Interviewer: The target is bovine protein LDOC1: MVDELVLLLHALLMRHRALSIENSQLMEQLRLLVCERATLLRQVRPPSCPVPFPETFDGESSRLPEFIVQTASYMLVNENRFCNDAMKVAFLISLLTGEAEEWVVPYIEMDSPILGDYRAFLDKMKQCFGWDDDEEDEDEYEEDDY

The starting minibinder is: SEEERRRAQARETAIEFIFIASAAERVIEARARTGDKSLDRIIEGLLDDLRELRRQIERLAAQNNRAARELLRLMRRLFRMVRRLLDEVLAND

A model of the two together, with the target as the first chain:
Amino acid sequence: MVDELVLLLHALLMRHRALSIENSQLMEQLRLLVCERATLLRQVRPPSCPVPFPETFDGESSRLPEFIVQTASYMLVNENRFCNDAMKVAFLISLLTGEAEEWVVPYIEMDSPILGDYRAFLDKMKQCFGWDDDEEDEDEYEEDDY
Amino acid sequence: SEEERRRAQARETAIEFIFIASAAERVIEARARTGDKSLDRIIEGLLDDLRELRRQIERLAAQNNRAARELLRLMRRLFRMVRRLLDEVLAND
Repeated sequence: MVDELVLLLHALLMRHRALSIENSQLMEQLRLLVCERATLLRQVRPPSCPVPFPETFDGESSRLPEFIVQTASYMLVNENRFCNDAMKVAFLISLLTGEAEEWVVPYIEMDSPILGDYRAFLDKMKQCFGWDDDEEDEDEYEEDDY
Repeated sequence: SEEERRRAQARETAIEFIFIASAAERVIEARARTGDKSLDRIIEGLLDDLRELRRQIERLAAQNNRAARELLRLMRRLFRMVRRLLDEVLAND
């Protein structure tokens, strides 16, 4: 009988210390998650990403080069948000709309290997949406002898 | 339109999922490299966030939202990759 109260008080103290430690750890985890979520989801204030968030791609072939450049630039500056090719491909897919959104469906449904291969996915996009070309802008000369 | 709003919501949810999945893999890799078990709570918190985002996209997919259904398949694939990486790291612990 003599030590039952002491044992109970000791157990309650140990539980209180454990809960206090856990509460401190949860508060720190919450602070880190809040900061990380703010970084991942929104850039409310600088130091902002110097590359703007990419535009969506609807399948218009003349816009494919710009889409590729915009997304590659964004991923280069935000490399910590894209830890492997599967995340990069998923990011590209999330930006597809219209005809491009419909085009990607069979690859997702079949669990195609290109979903884990960024270069292969880009190559397939170029094939299907017609990488338009590379040299049309050089047909214009600024010098005019008329 | 309400359909365009639902498509945009699905896209935003999937992008958030991708960012959190990448963060989870980076913390899991740090856990493997350092052996620091204090990271286990952070990893589980990130996995819980992924499960919540998956539930959000599941609700959109149930509203006959074809885009949400396909993004859900993609998110499930990514979740399995993160889960597999964690299981491998813990098995070697």

Where do they meet?

Designer: Binder helices 1 and 3 cover a largely nonpolar patch around target Met87, Ala90 and Phe91, flanked by the loop carrying Cys83 and an acidic stretch including Glu109 and Asp111. All structures and binding effects here come from computation, not measurement.

Interviewer: Should I prioritize Arg26→Phe/Arg73→Trp/Arg77→Val when choosing binders to make?

Designer: No, predicted binding falls sharply. In the starting design, our baseline, Arg26 hydrogen-bonds to the target's Asn80 backbone, Arg73 lies against its Ile108 and Glu109, and Arg77 pairs with its Asp111. Three nonpolar replacements may suit these polar edges poorly, but the mutant has no reliable pose.

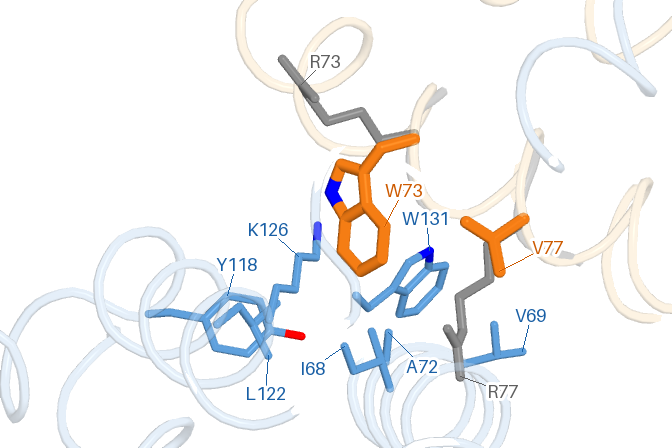
Arg77→Val and Arg73→Trp, with the old binder overlaid on the new pose, old side chains gray, new ones orange, and target residues including Tyr118 and Trp131 blue. These views use one predicted model apiece and draw its polar contacts as dashes; the description keeps to bonds found in a majority of the models.

Interviewer: Does Ile20→Val/Arg41→Ile help or hurt?

Designer: Neither, by prediction. Both positions start with little contact. Val20 now meets target Arg42 and Ile41 meets target Val34, without evident benefit, so the baseline stays.

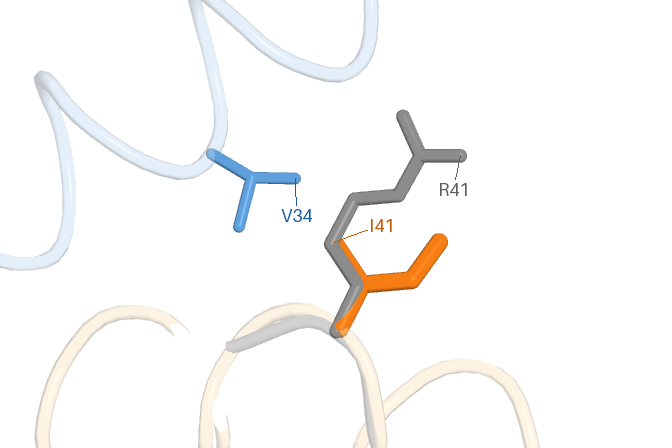
Arg41→Ile, overlaid on the new pose, with target Val34.

Interviewer: Is Phe19→Tyr/Ala67→Arg stronger or weaker than the baseline?

Designer: Much weaker in the model. Phe19 rests against target Arg81 and Phe82, while Ala67 grazes target Glu101. The added hydroxyl or long arginine may fit badly, but without a dependable pose neither can be singled out.

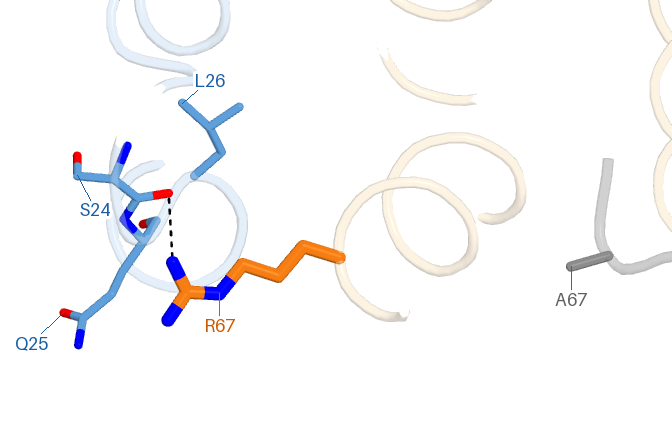
Ala67→Arg, overlaid on the new pose, with target Ser24, Gln25 and Leu26.

Interviewer: Should I prioritize Ile18→Val/Leu78→Ile?

Designer: No, expected binding falls. Position 18 trades target Phe91 for Phe82, and position 78 keeps target Met87 but loses Ala86 and Ala90. Shortening one side chain and moving the other's branch probably loosens the central packing.

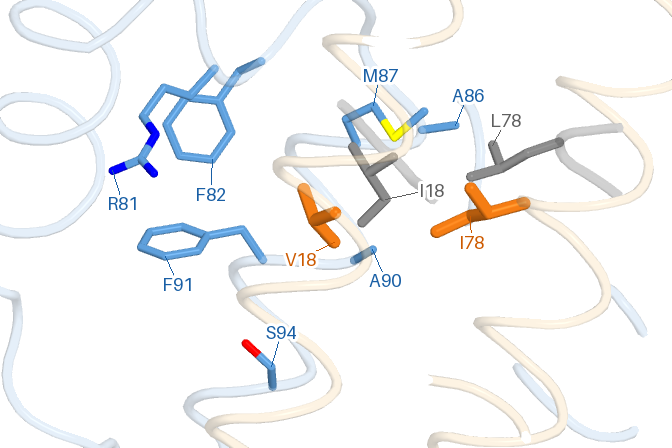
Ile18→Val and Leu78→Ile with target Ala86, Met87, Ala90 and Phe91.

Interviewer: Does Arg41→Glu/Ile42→Arg help or hurt?

Designer: It hurts predicted binding badly. Arg41 only skims target Glu22 and Gln25, and Ile42 touches target Gln29. The mutant cannot be placed reliably, and those modest contacts don't explain so large a drop.

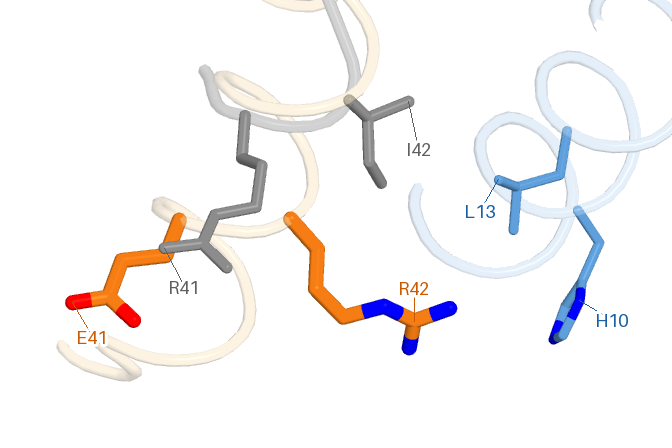
Ile42→Arg and Arg41→Glu, overlaid on the new pose, with target His10 and Leu13.

Interviewer: Is Glu70→Val/Arg77→Tyr stronger or weaker?

Designer: Stronger by prediction, and it becomes the baseline. Glu70 sits near target Glu109, a like charge; valine presumably relieves that repulsion while fitting against target Glu101 and Val105. Tyr77 gives up the salt bridge to target Asp111 but still meets Leu115. The pose also shifts, and binder Arg66 pairs with target Glu102.

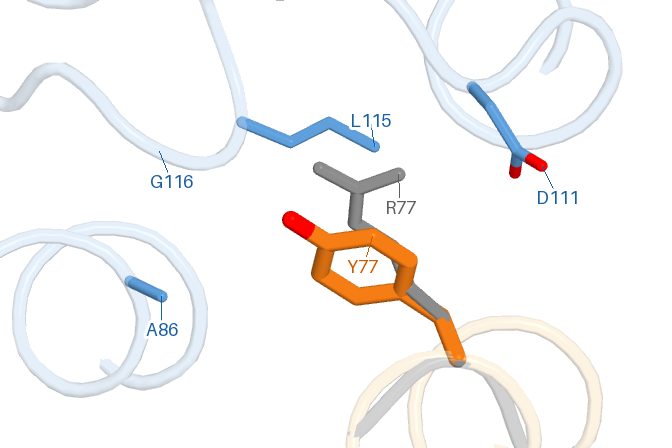
Arg77→Tyr, overlaid on the new pose, with target Asp111 and Leu115.

Interviewer: Does Arg26→Tyr/Asp40→Asn/Gln56→Arg deserve priority?

Designer: Not particularly; modelled binding is about unchanged. Tyr26 stays against target Asn80 and Cys83 but loses arginine's hydrogen bonds to the Glu79 and Asn80 backbone, suggesting they are dispensable. Positions 40 and 56 make no lasting contact either way.

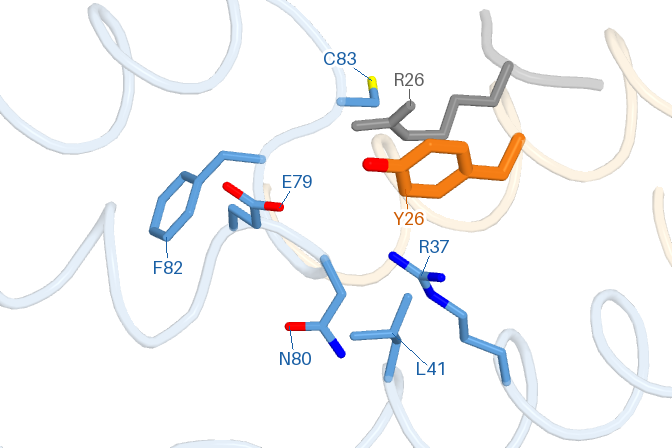
Arg26→Tyr with target Glu79, Asn80 and Cys83.

Interviewer: Does Arg26→Thr/Arg73→Leu help or hurt?

Designer: It helps slightly in the prediction, and both edits carry forward. Thr26 drops those backbone bonds and just brushes target Cys83. Leu73 loses a salt bridge to target Glu109 and only grazes that helix. These losses don't explain the gain.

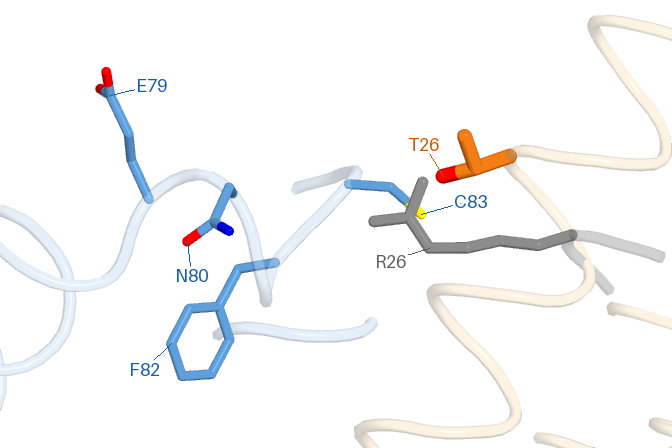
Arg26→Thr with target Glu79, Asn80 and Cys83.

Interviewer: Is Glu12→Leu/Tyr77→Leu stronger or weaker?

Designer: Neither; it is predicted on par with the baseline. Either residue at 12 hardly reaches target Val44. Leu77 keeps target Asp111 but loses Leu115, so a ring appears optional there.

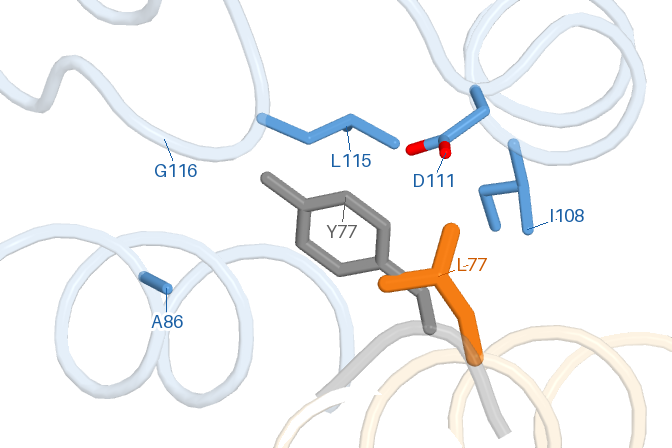
Tyr77→Leu with target Asp111 and Leu115.

Interviewer: Should I prioritize Glu3→Asp/Arg7→Ser/Leu85→Asn?

Designer: Yes, computed binding rises slightly, making this the baseline. Ser7 loses arginine's salt bridge to target Glu101, and positions 3 and 85 have no stable contact before or after. The contacts offer no clear reason for the improvement.

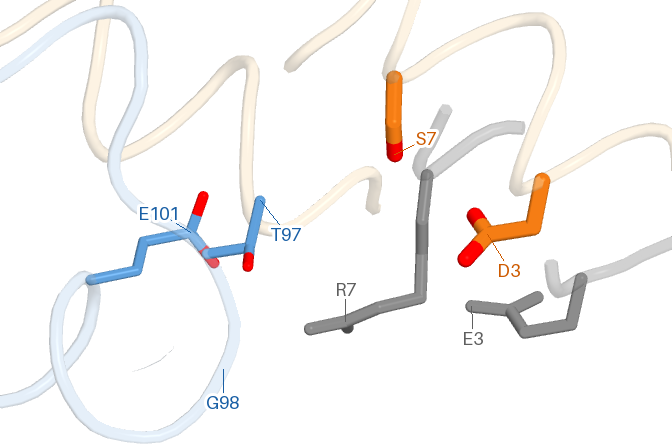
Arg7→Ser and Glu3→Asp with target Thr97, Gly98 and Glu101.

Interviewer: Does Phe19→Glu/Arg41→Tyr/Arg66→Phe help or hurt?

Designer: It hurts greatly in the model, leaving no trustworthy pose. Glutamate replaces the ring lying against target Arg81 and Phe82, and phenylalanine cannot reproduce Arg66's salt bridges to target Glu101 and Glu102. Either could be costly; Arg41 has no regular partner to lose.

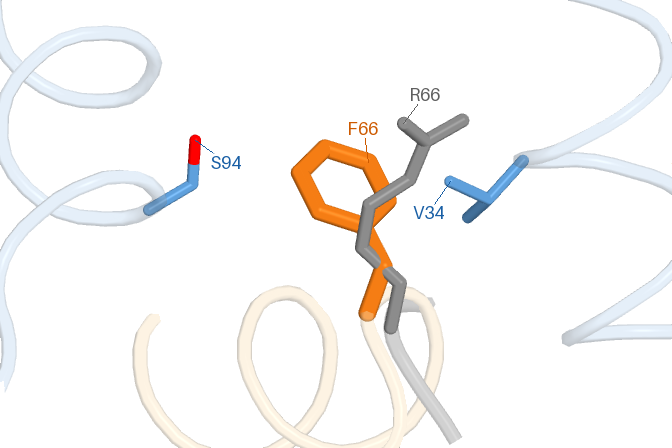
Arg66→Phe, overlaid on the new pose, with target Val34 and Ser94.

Interviewer: Is Ser38→Ala/Tyr77→Arg stronger or weaker?

Designer: About level, by prediction. Position 38 goes from no lasting contact to brushing target Leu30. Arg77 regains the salt bridge to target Asp111 and keeps Leu115. That tolerance hints that Val70 mattered more than Tyr77 in their joint gain, though neither is tested alone.

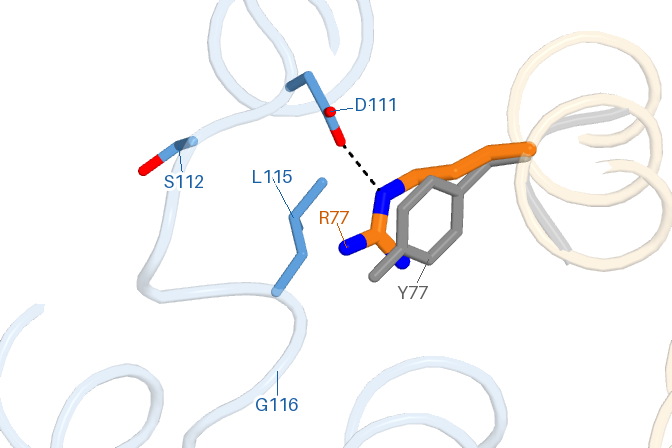
Tyr77→Arg, overlaid on the new pose, with target Asp111 and Leu115.

Interviewer: Would you prioritize Ser22→Trp/Arg66→Lys/Val70→Trp?

Designer: No, expected binding drops steeply. Ser22 hydrogen-bonds to the target backbone at Arg81 and Cys83, and Val70 sits against target Glu101 and Val105. Tryptophan could crowd either spot, while Lys66 keeps the charge facing the target's glutamates but changes its geometry. With no credible pose, this remains inference.

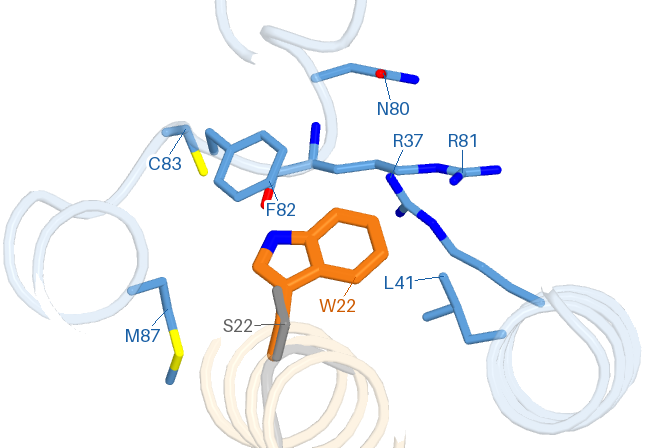
Ser22→Trp, overlaid on the new pose, with target Arg81, Cys83 and Met87.

Interviewer: Does Ser38→Glu/Tyr77→Trp help or hurt?

Designer: It hurts predicted binding. Position 38, previously unengaged, pairs with target Arg31 but approaches the like-charged Glu28. Trp77 keeps target Leu115, adds Ala86 and hydrogen-bonds to Asp111. Repulsion or bulk may outweigh the added contacts.

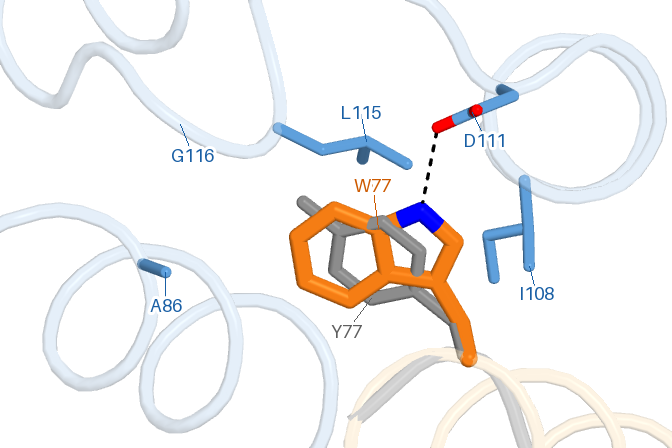
Tyr77→Trp with target Ala86, Asp111 and Leu115.

Interviewer: Is Thr26→Arg/Ser38→Ala stronger or weaker?

Designer: Neither, as modelled. Arg26 recovers its bond to the target's Asn80 backbone and closer contact with Cys83, while position 38 stays unengaged. Binder Arg66 loses its salt bridge to target Glu102, possibly offsetting any benefit.

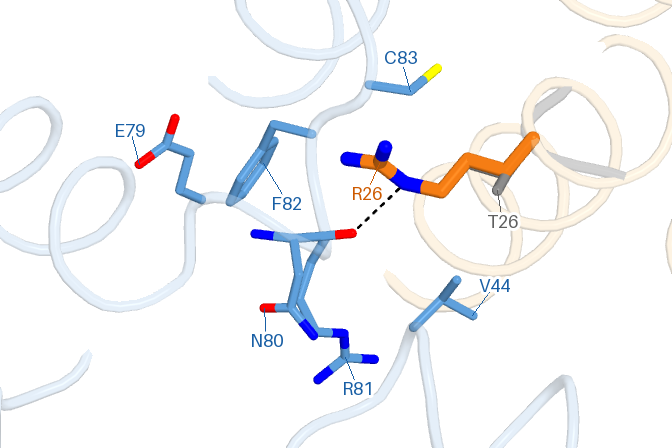
Thr26→Arg with target Asn80 and Cys83.

Interviewer: Should I prioritize Arg41→Ile/Ala67→Gln?

Designer: No particular reason; predicted binding holds level. Both positions start with little or no contact. Ile41 reaches target Arg31, and Gln67 hydrogen-bonds with target Leu96 and Glu101. However, binder Arg66, Tyr77 and Leu78 each lose some packing, perhaps cancelling that out.

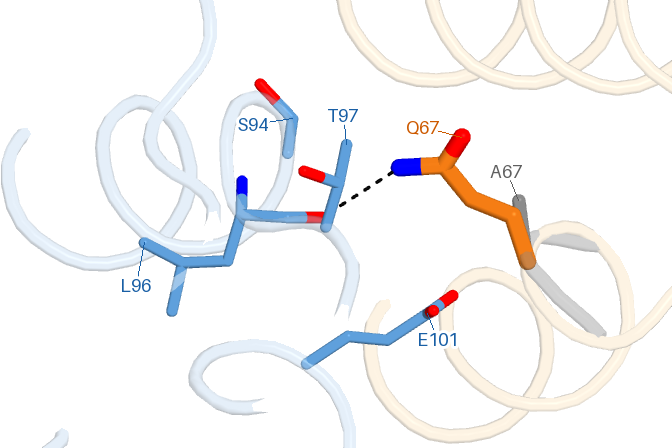
Ala67→Gln with target Leu96, Thr97 and Glu101.

Interviewer: Which design comes out best overall?

Designer: The one carrying Glu3→Asp/Arg7→Ser/Arg26→Thr/Glu70→Val/Arg73→Leu/Arg77→Tyr/Leu85→Asn. It is predicted to bind far better than the start, with a confidently modelled interface: SEDERRSAQARETAIEFIFIASAAETVIEARARTGDKSLDRIIEGLLDDLRELRRQIERLAAQNNRAARVLLLLMRYLFRMVRRNLDEVLAND

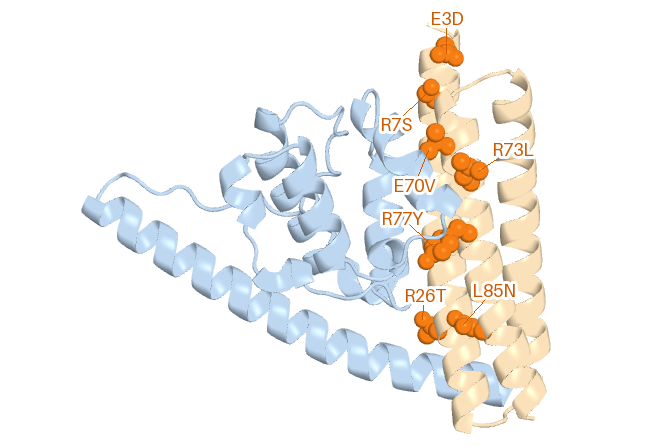
The whole final complex, target pale blue and binder pale orange, with side chains that differ from the start as orange spheres.

Interviewer: What does this target want from a binder?

Designer: The predictions favor a closely fitted nonpolar center: binder Ile15 against target Phe53 and Phe91, binder Ile18, Leu74 and Leu78 around target Met87 and Ala90, and binder Phe19 against target Arg81 and Phe82. Around it, binder Arg11 and the small Ser22 hydrogen-bond to the target backbone. Along the target's acidic helix, they favor arginine at binder position 66 and a compact, uncharged residue at 70. Binder positions 26 and 77 are more permissive, with tyrosine, leucine and arginine faring similarly at 77.

They disfavor glutamate at 70, reshaping 18 and 78 together, and combinations that make 19 more polar, put glutamate and arginine at 41 and 42, or introduce tryptophan at 22, 70, 73 or 77. Those edits all come in groups, so each individual warning is tentative.